Redesigning a minibinder for 7,8-dihydroneopterin aldolase

The target is 7,8-dihydroneopterin aldolase from Acidobacteriota.

Target sequence: MDQVILSGARLQARIGVTEQERAQPQELVVDVELAVDTREAARTDDLRFSIDYAAVWRKLESVAGLQPYALVETLAERIAAAILEEFPAEAVRVLVRKPGALRSERVDWAGVGITRRRGD

Starting binder: SKIKKEVKKEAEKLFKEFAGGDKKAYKKMKKEGKKIVKKAMKNPKKVVKYQQELRRLFVEIAEELGIESEETLEYAKKSWKILRKLAKV

None of these binders was made or tested, and every structure and binding effect is a computed prediction.

1. The first step put histidine in place of Arg56, a helix 3 residue that lay against the target's Phe49 and formed a salt bridge with its Glu40. With histidine there, predicted binding was weaker than for the starting design. His56 still touched Phe49 and hydrogen-bonded to Glu40, but a short, mostly neutral ring was probably a poor substitute for a positive charge beside that acid. Arg56 stayed.

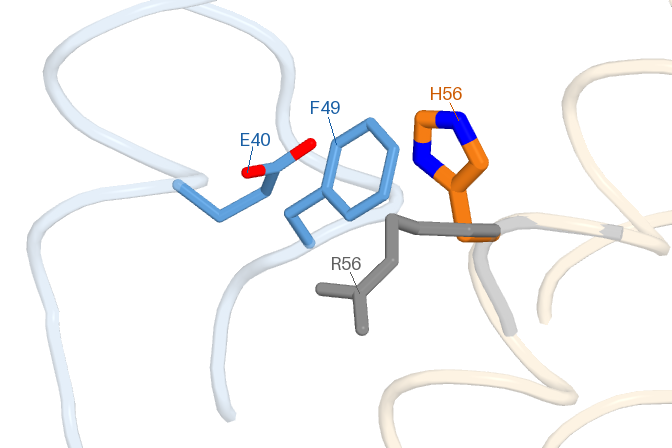
Histidine in place of Arg56 near the target's Glu40 and Phe49, with the old side chain gray, the new one orange and target residues blue. Dashes in these pictures mark polar contacts in a single prediction; some don't hold up in repeat predictions, and the text doesn't count them.

2. Next came histidine in place of Leu73, on helix 4, where leucine rested against the target's Leu47 and Arg48. All told, this variant was predicted to bind more weakly. His73 only grazed those residues, and the binder's Arg55 lost its hydrogen bond to the Arg48 backbone. A polar ring likely suited this greasy contact less well, and leucine remained.

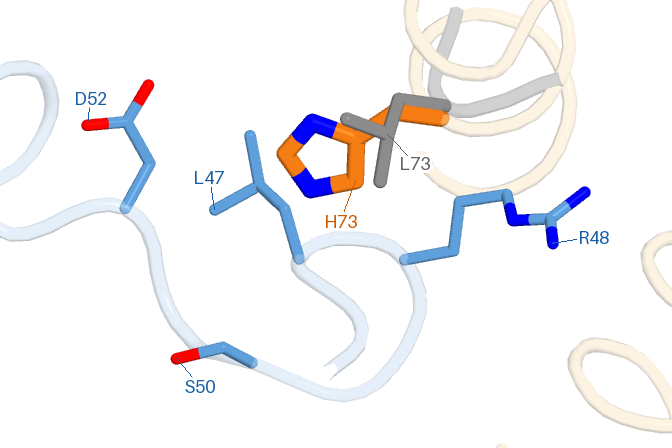
Histidine in place of Leu73, with the target's Leu47, Arg48, Ser50 and Asp52.

3. Glutamate went in place of Ala62, a helix 3 residue that just brushed the target's Arg48. Here the replacement lowered predicted binding and was dropped. Glu62 did pack against Arg48 and form a salt bridge, so its own contacts did not explain the result. The binder's Glu63 already paired with that arginine, and a neighboring acid may have added more repulsion than attraction.

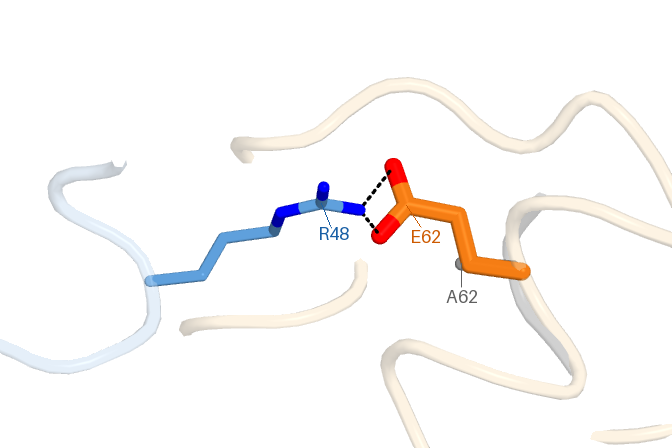
Glutamate in place of Ala62, with the target's Arg48.

4. This step put leucine in place of Ala76, which had no lasting contact with the target from its spot on helix 4. Once leucine was in the sequence, predicted affinity was higher, and this became the working design. Leu76 reached just far enough to graze the target's Arg48, perhaps filling empty space, and the binder's Trp80 gained packing against target Glu86. A salt bridge from binder Lys77 to target Asp52 vanished, as it had in the earlier steps, so its loss did not separate gains from setbacks.

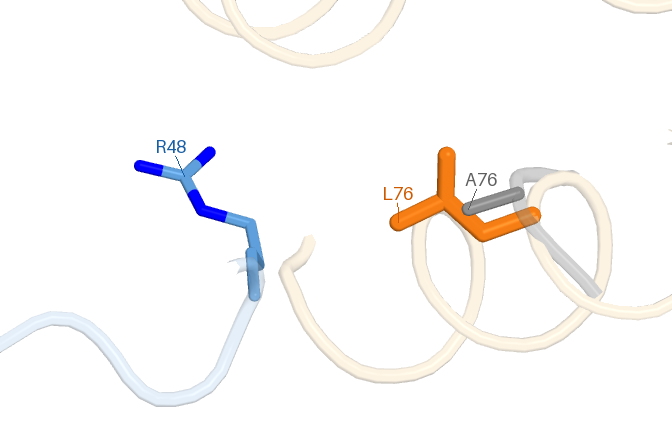
Leucine in place of Ala76, with the target's Arg48.

5. The same position then received glutamine in place of Leu76, whose contact with the target's Arg48 was marginal. With glutamine in place, modelled binding was stronger than for the working design, and the replacement was carried forward. Gln76 packed against Arg48 and hydrogen-bonded to its backbone, which leucine's side chain could not do. The binder's Gln52 and Arg55 also gained hydrogen bonds to the backbone of target Phe49 and Ser50, respectively. A long, polar side chain seemed to seat the binder better along this loop.

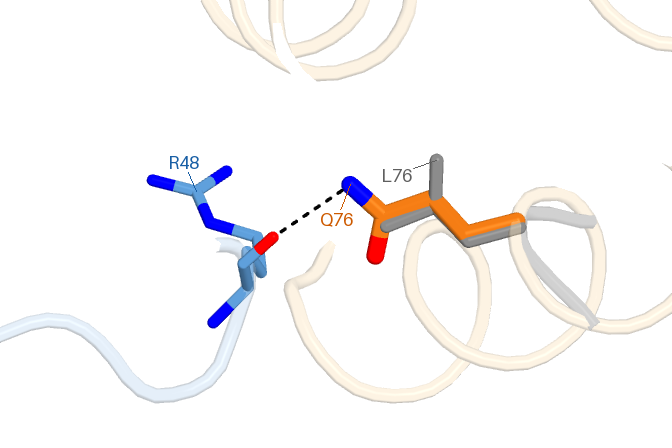
Glutamine in place of Leu76, with the target's Arg48.

6. Glutamine was tried in place of Ser69, a helix 4 residue now only skimming the target's Arg48. All told, the variant was expected to bind no differently, so serine stayed. Gln69 packed against Arg48, but extra contact with an already well-surrounded side chain apparently added little.

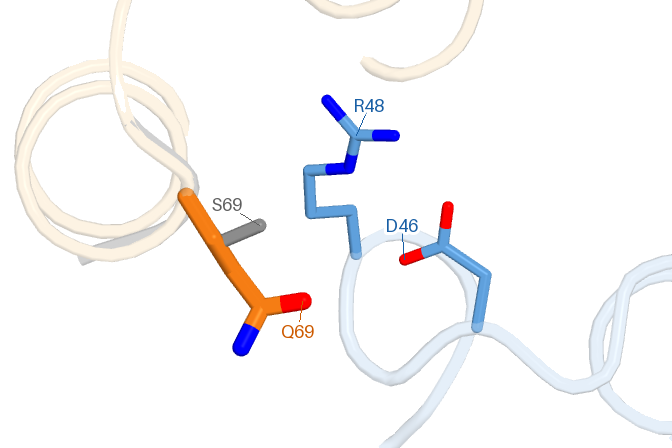
Glutamine in place of Ser69, with the target's Asp46 and Arg48.

7. Arginine went in place of Lys77 on helix 4, which by now made no persistent contact with the target. Here the replacement kept predicted binding steady. Arg77 found no lasting partner either, as might be expected when one long, positive side chain replaces another outside the contact area. The working design kept lysine.

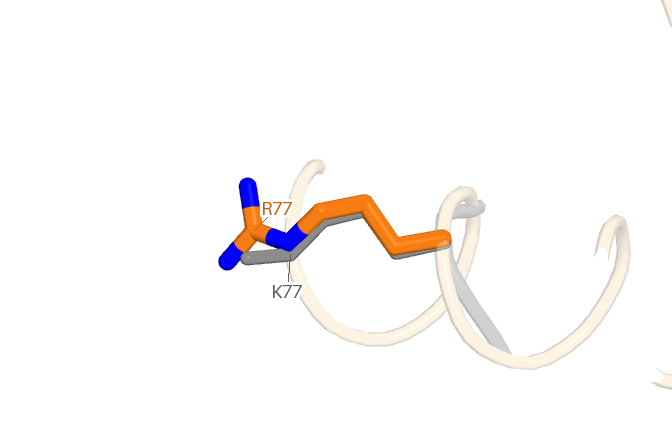
Arginine in place of Lys77, with no target residue near enough to be drawn.

8. This step put asparagine in place of Gln76, which lay against the target's Arg48 and hydrogen-bonded to its backbone. Once asparagine was in, computed affinity was far lower. Asn76 kept the hydrogen bond but lost the packing. The binder's Gln52 let go of the target's Phe49 backbone, while Arg55 traded its bonds to Arg48 and Ser50 for one to Phe49. The amide, one carbon shorter, probably reached its partner only by disturbing the fit along the loop. Gln76 was retained.

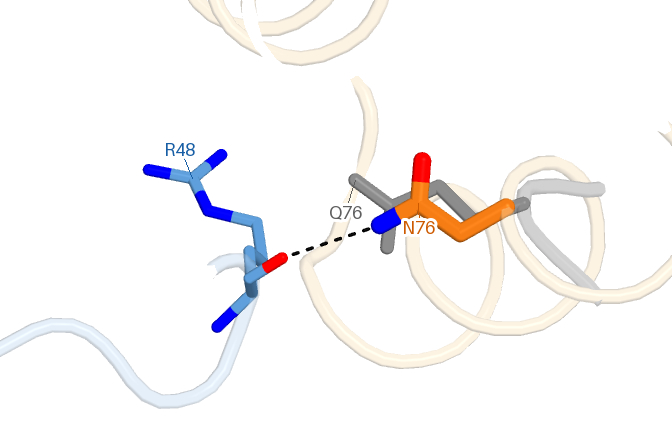
Asparagine in place of Gln76, with the target's Arg48.

9. Glutamine took the place of Arg56, which packed against the target's Glu40 and Phe49 and paired with the charge of Glu40. With glutamine there, predicted binding was weaker than for the working design. Gln56 held on to Phe49 alone, and the binder's Gln52 lost its hydrogen bonds to both target residues. Like histidine, glutamine gave up the salt bridge, suggesting that arginine's reach and charge mattered. Arginine stayed.

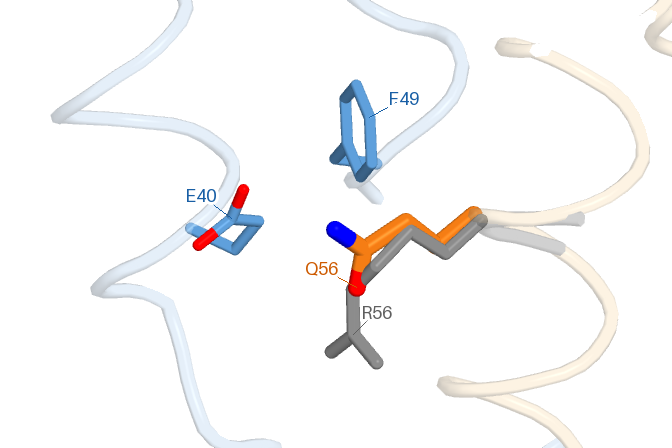
Glutamine in place of Arg56, with the target's Glu40 and Phe49.

10. Next was asparagine in place of Gln51, a helix 3 residue resting on the target's Pro88. All told, this variant was predicted to bind about as well as the working design, which was left as it was. The shorter Asn51 hardly reached Pro88, so that contact probably contributed little.

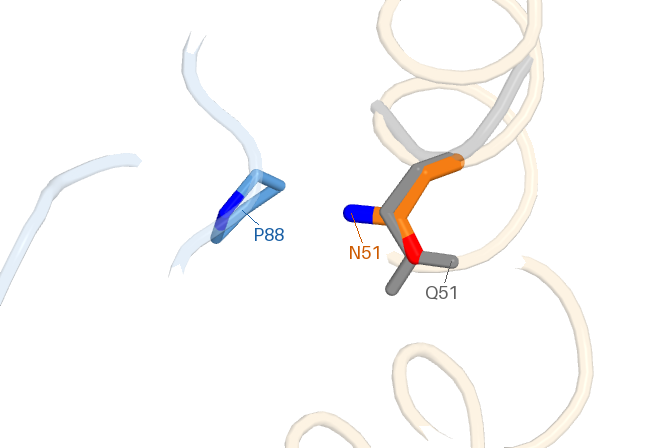
Asparagine in place of Gln51, with the target's Pro88.

11. Tyrosine went in place of Thr72, which sat against the target's Arg48 on the binder's helix 4. Here the replacement sharply lowered predicted binding and was discarded. Tyr72 still packed on Arg48, but the binder's Gln52 lost its hydrogen bonds to target Glu40 and Phe49, and Arg55 shifted a backbone bond from Arg48 to Phe49. The binder's Glu63 also came close to the like-charged target Asp46. The bulky ring seemed to push the interface out of alignment.

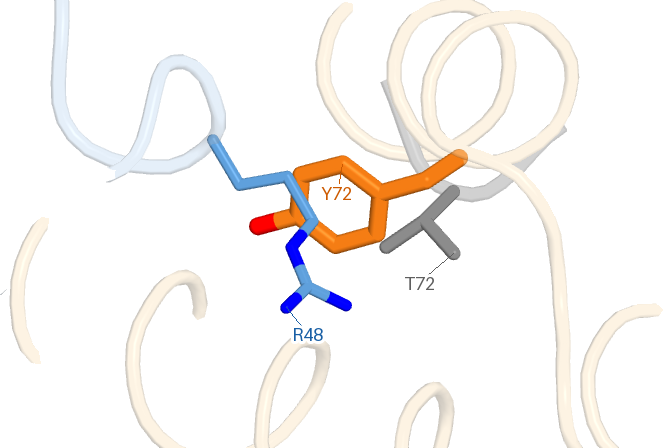
Tyrosine in place of Thr72, with the target's Arg48.

12. This step put lysine in place of Arg84, a helix 4 residue that held the target's Glu85 through packing, a salt bridge and a backbone hydrogen bond. Once lysine was in the sequence, predicted affinity was essentially unchanged. Lys84 reproduced all those interactions, so arginine's particular head group appeared unnecessary. The working design carried on with Arg84.

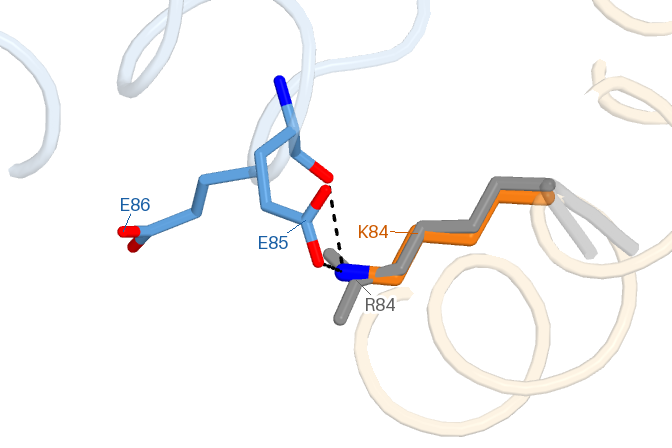
Lysine in place of Arg84, with the target's Glu85 and Glu86.

13. Glutamine was tried in place of Arg55, which reached from helix 3 to pack on the target's Phe49 and hydrogen-bond to the backbone of Arg48 and Ser50. With glutamine in place, modelled binding was weaker than for the working design. Gln55 merely brushed Arg48 and Pro88, and the binder's Gln52 lost its bonds to target Glu40 and Phe49. Glutamine likely lacked the length and the spread of hydrogen-bond donors needed to span this backbone, and it was not kept.

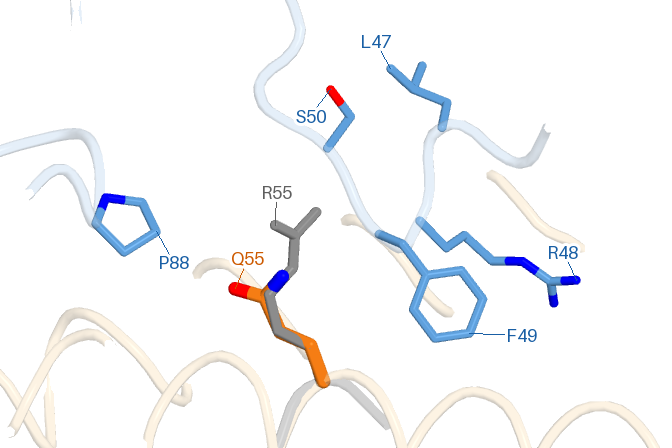
Glutamine in place of Arg55, with the target's Leu47, Arg48, Phe49, Ser50 and Pro88.

14. Tyrosine then went in place of Arg55, with its backbone bonds and its packing on the target's Phe49. All told, the tyrosine variant was predicted to bind far more weakly. The complex could not be modelled reliably, so no new contacts could be read from it. A stiff ring presumably could not mimic arginine's flexible reach and hydrogen bonding, and Arg55 remained.

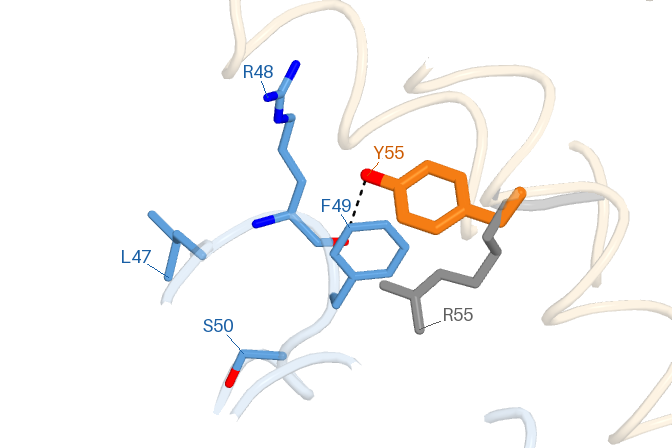
Tyrosine in place of Arg55, with the target's Leu47, Arg48, Phe49 and Ser50.

15. Phenylalanine took the place of Glu63, the helix 3 acid that formed a salt bridge with the target's Arg48. Here the replacement greatly lowered predicted binding. Phe63 scarcely met Arg48, the binder's Gln76 stopped packing on it, and Gln52 lost its bond to the target's Phe49 backbone. The opposite charge had probably held Arg48 in position for the surrounding contacts. Glutamate stayed.

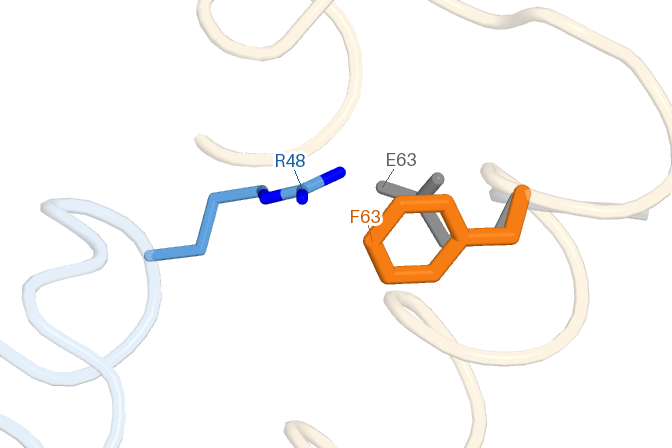
Phenylalanine in place of Glu63, with the target's Arg48.

16. Asparagine went in place of Arg84, which packed and paired with the target's Glu85 and bonded to its backbone. Once asparagine was in the sequence, predicted affinity was higher, and the working design took it on. Asn84 gave up the salt bridge and packing but kept the backbone bond, adding hydrogen bonds to the side chains of target Glu85 and Arg118. A neutral amide can both donate and accept, so it may have suited this mix of charges better than arginine or lysine.

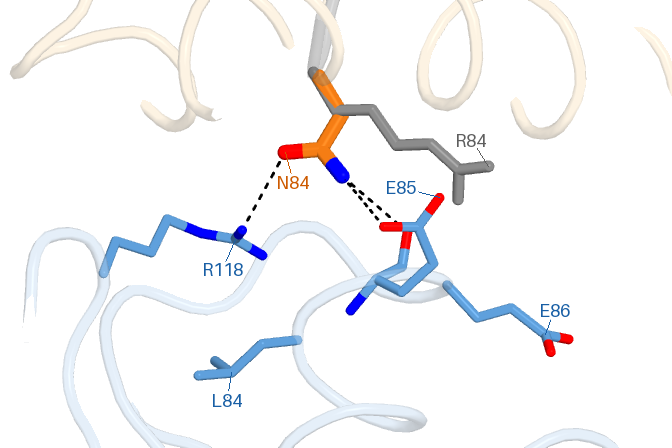
Asparagine in place of Arg84, with the target's Leu84, Glu85, Glu86 and Arg118.

17. This step put isoleucine in place of Thr72, which rested against the target's Arg48. With isoleucine there, computed binding was far weaker than for the working design. Ile72 still packed on Arg48, but the binder's Arg56 no longer packed on target Glu40, nor Leu73 on target Leu47. Those changes hardly explained so large a drop, though with the tyrosine result they suggested little tolerance for anything bigger and greasier than threonine. Thr72 was kept.

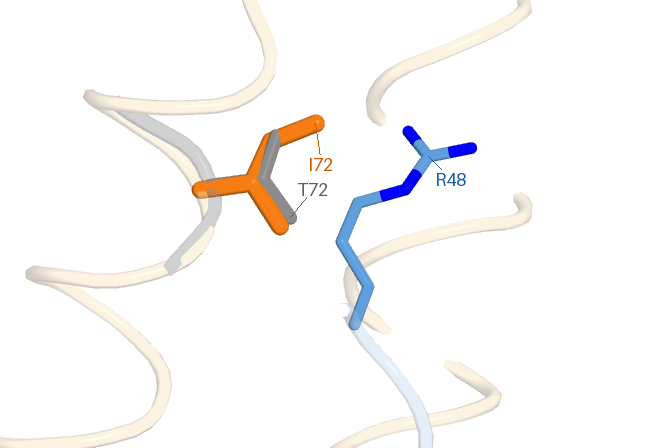
Isoleucine in place of Thr72, with the target's Arg48.

The best design came from step 16 and carried glutamine in place of Ala76 and asparagine in place of Arg84. It was predicted to bind far more strongly than the starting design, with a confidently modelled interface.

Final binder: SKIKKEVKKEAEKLFKEFAGGDKKAYKKMKKEGKKIVKKAMKNPKKVVKYQQELRRLFVEIAEELGIESEETLEYQKKSWKILNKLAKV

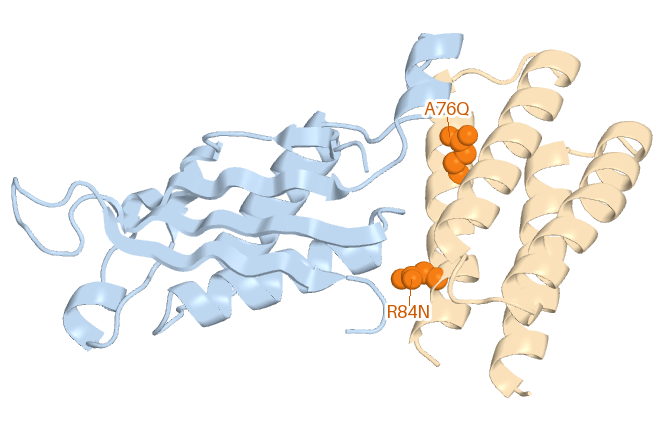
The final complex, with the target pale blue, the binder pale orange and the side chains that differ from the start as orange spheres.

For this target, the predictions favor a close fit around the loop from Leu47 to Ser50, especially Arg48. On the binder, that means an acid at 63 for the arginine's charge, a small threonine at 72 and a nonpolar leucine at 73. The loop's backbone is best met by long hydrogen-bonding side chains, arginine at 55 and glutamine at 76. Arginine at 56 supplies the positive charge for target Glu40, with binder Gln52 hydrogen-bonding alongside.

At the second patch, around target Glu85 and Arg118, the predictions favor a short, neutral amide at binder position 84. The binder's Val48, Val59, Trp80 and Lys88 also make contacts in the final model, but they were never varied, so their preferences are unknown. Positions 51, 69 and 77 were indifferent to the replacements tried.

The predictions argue against extra bulk at 72, asparagine at 76, histidine at 73, another acid at 62, and giving up the charged side chains at 55, 56 or 63. A new contact was not enough on its own, and the largest predicted losses generally came with disruption of neighboring contacts along the target's Arg48 loop.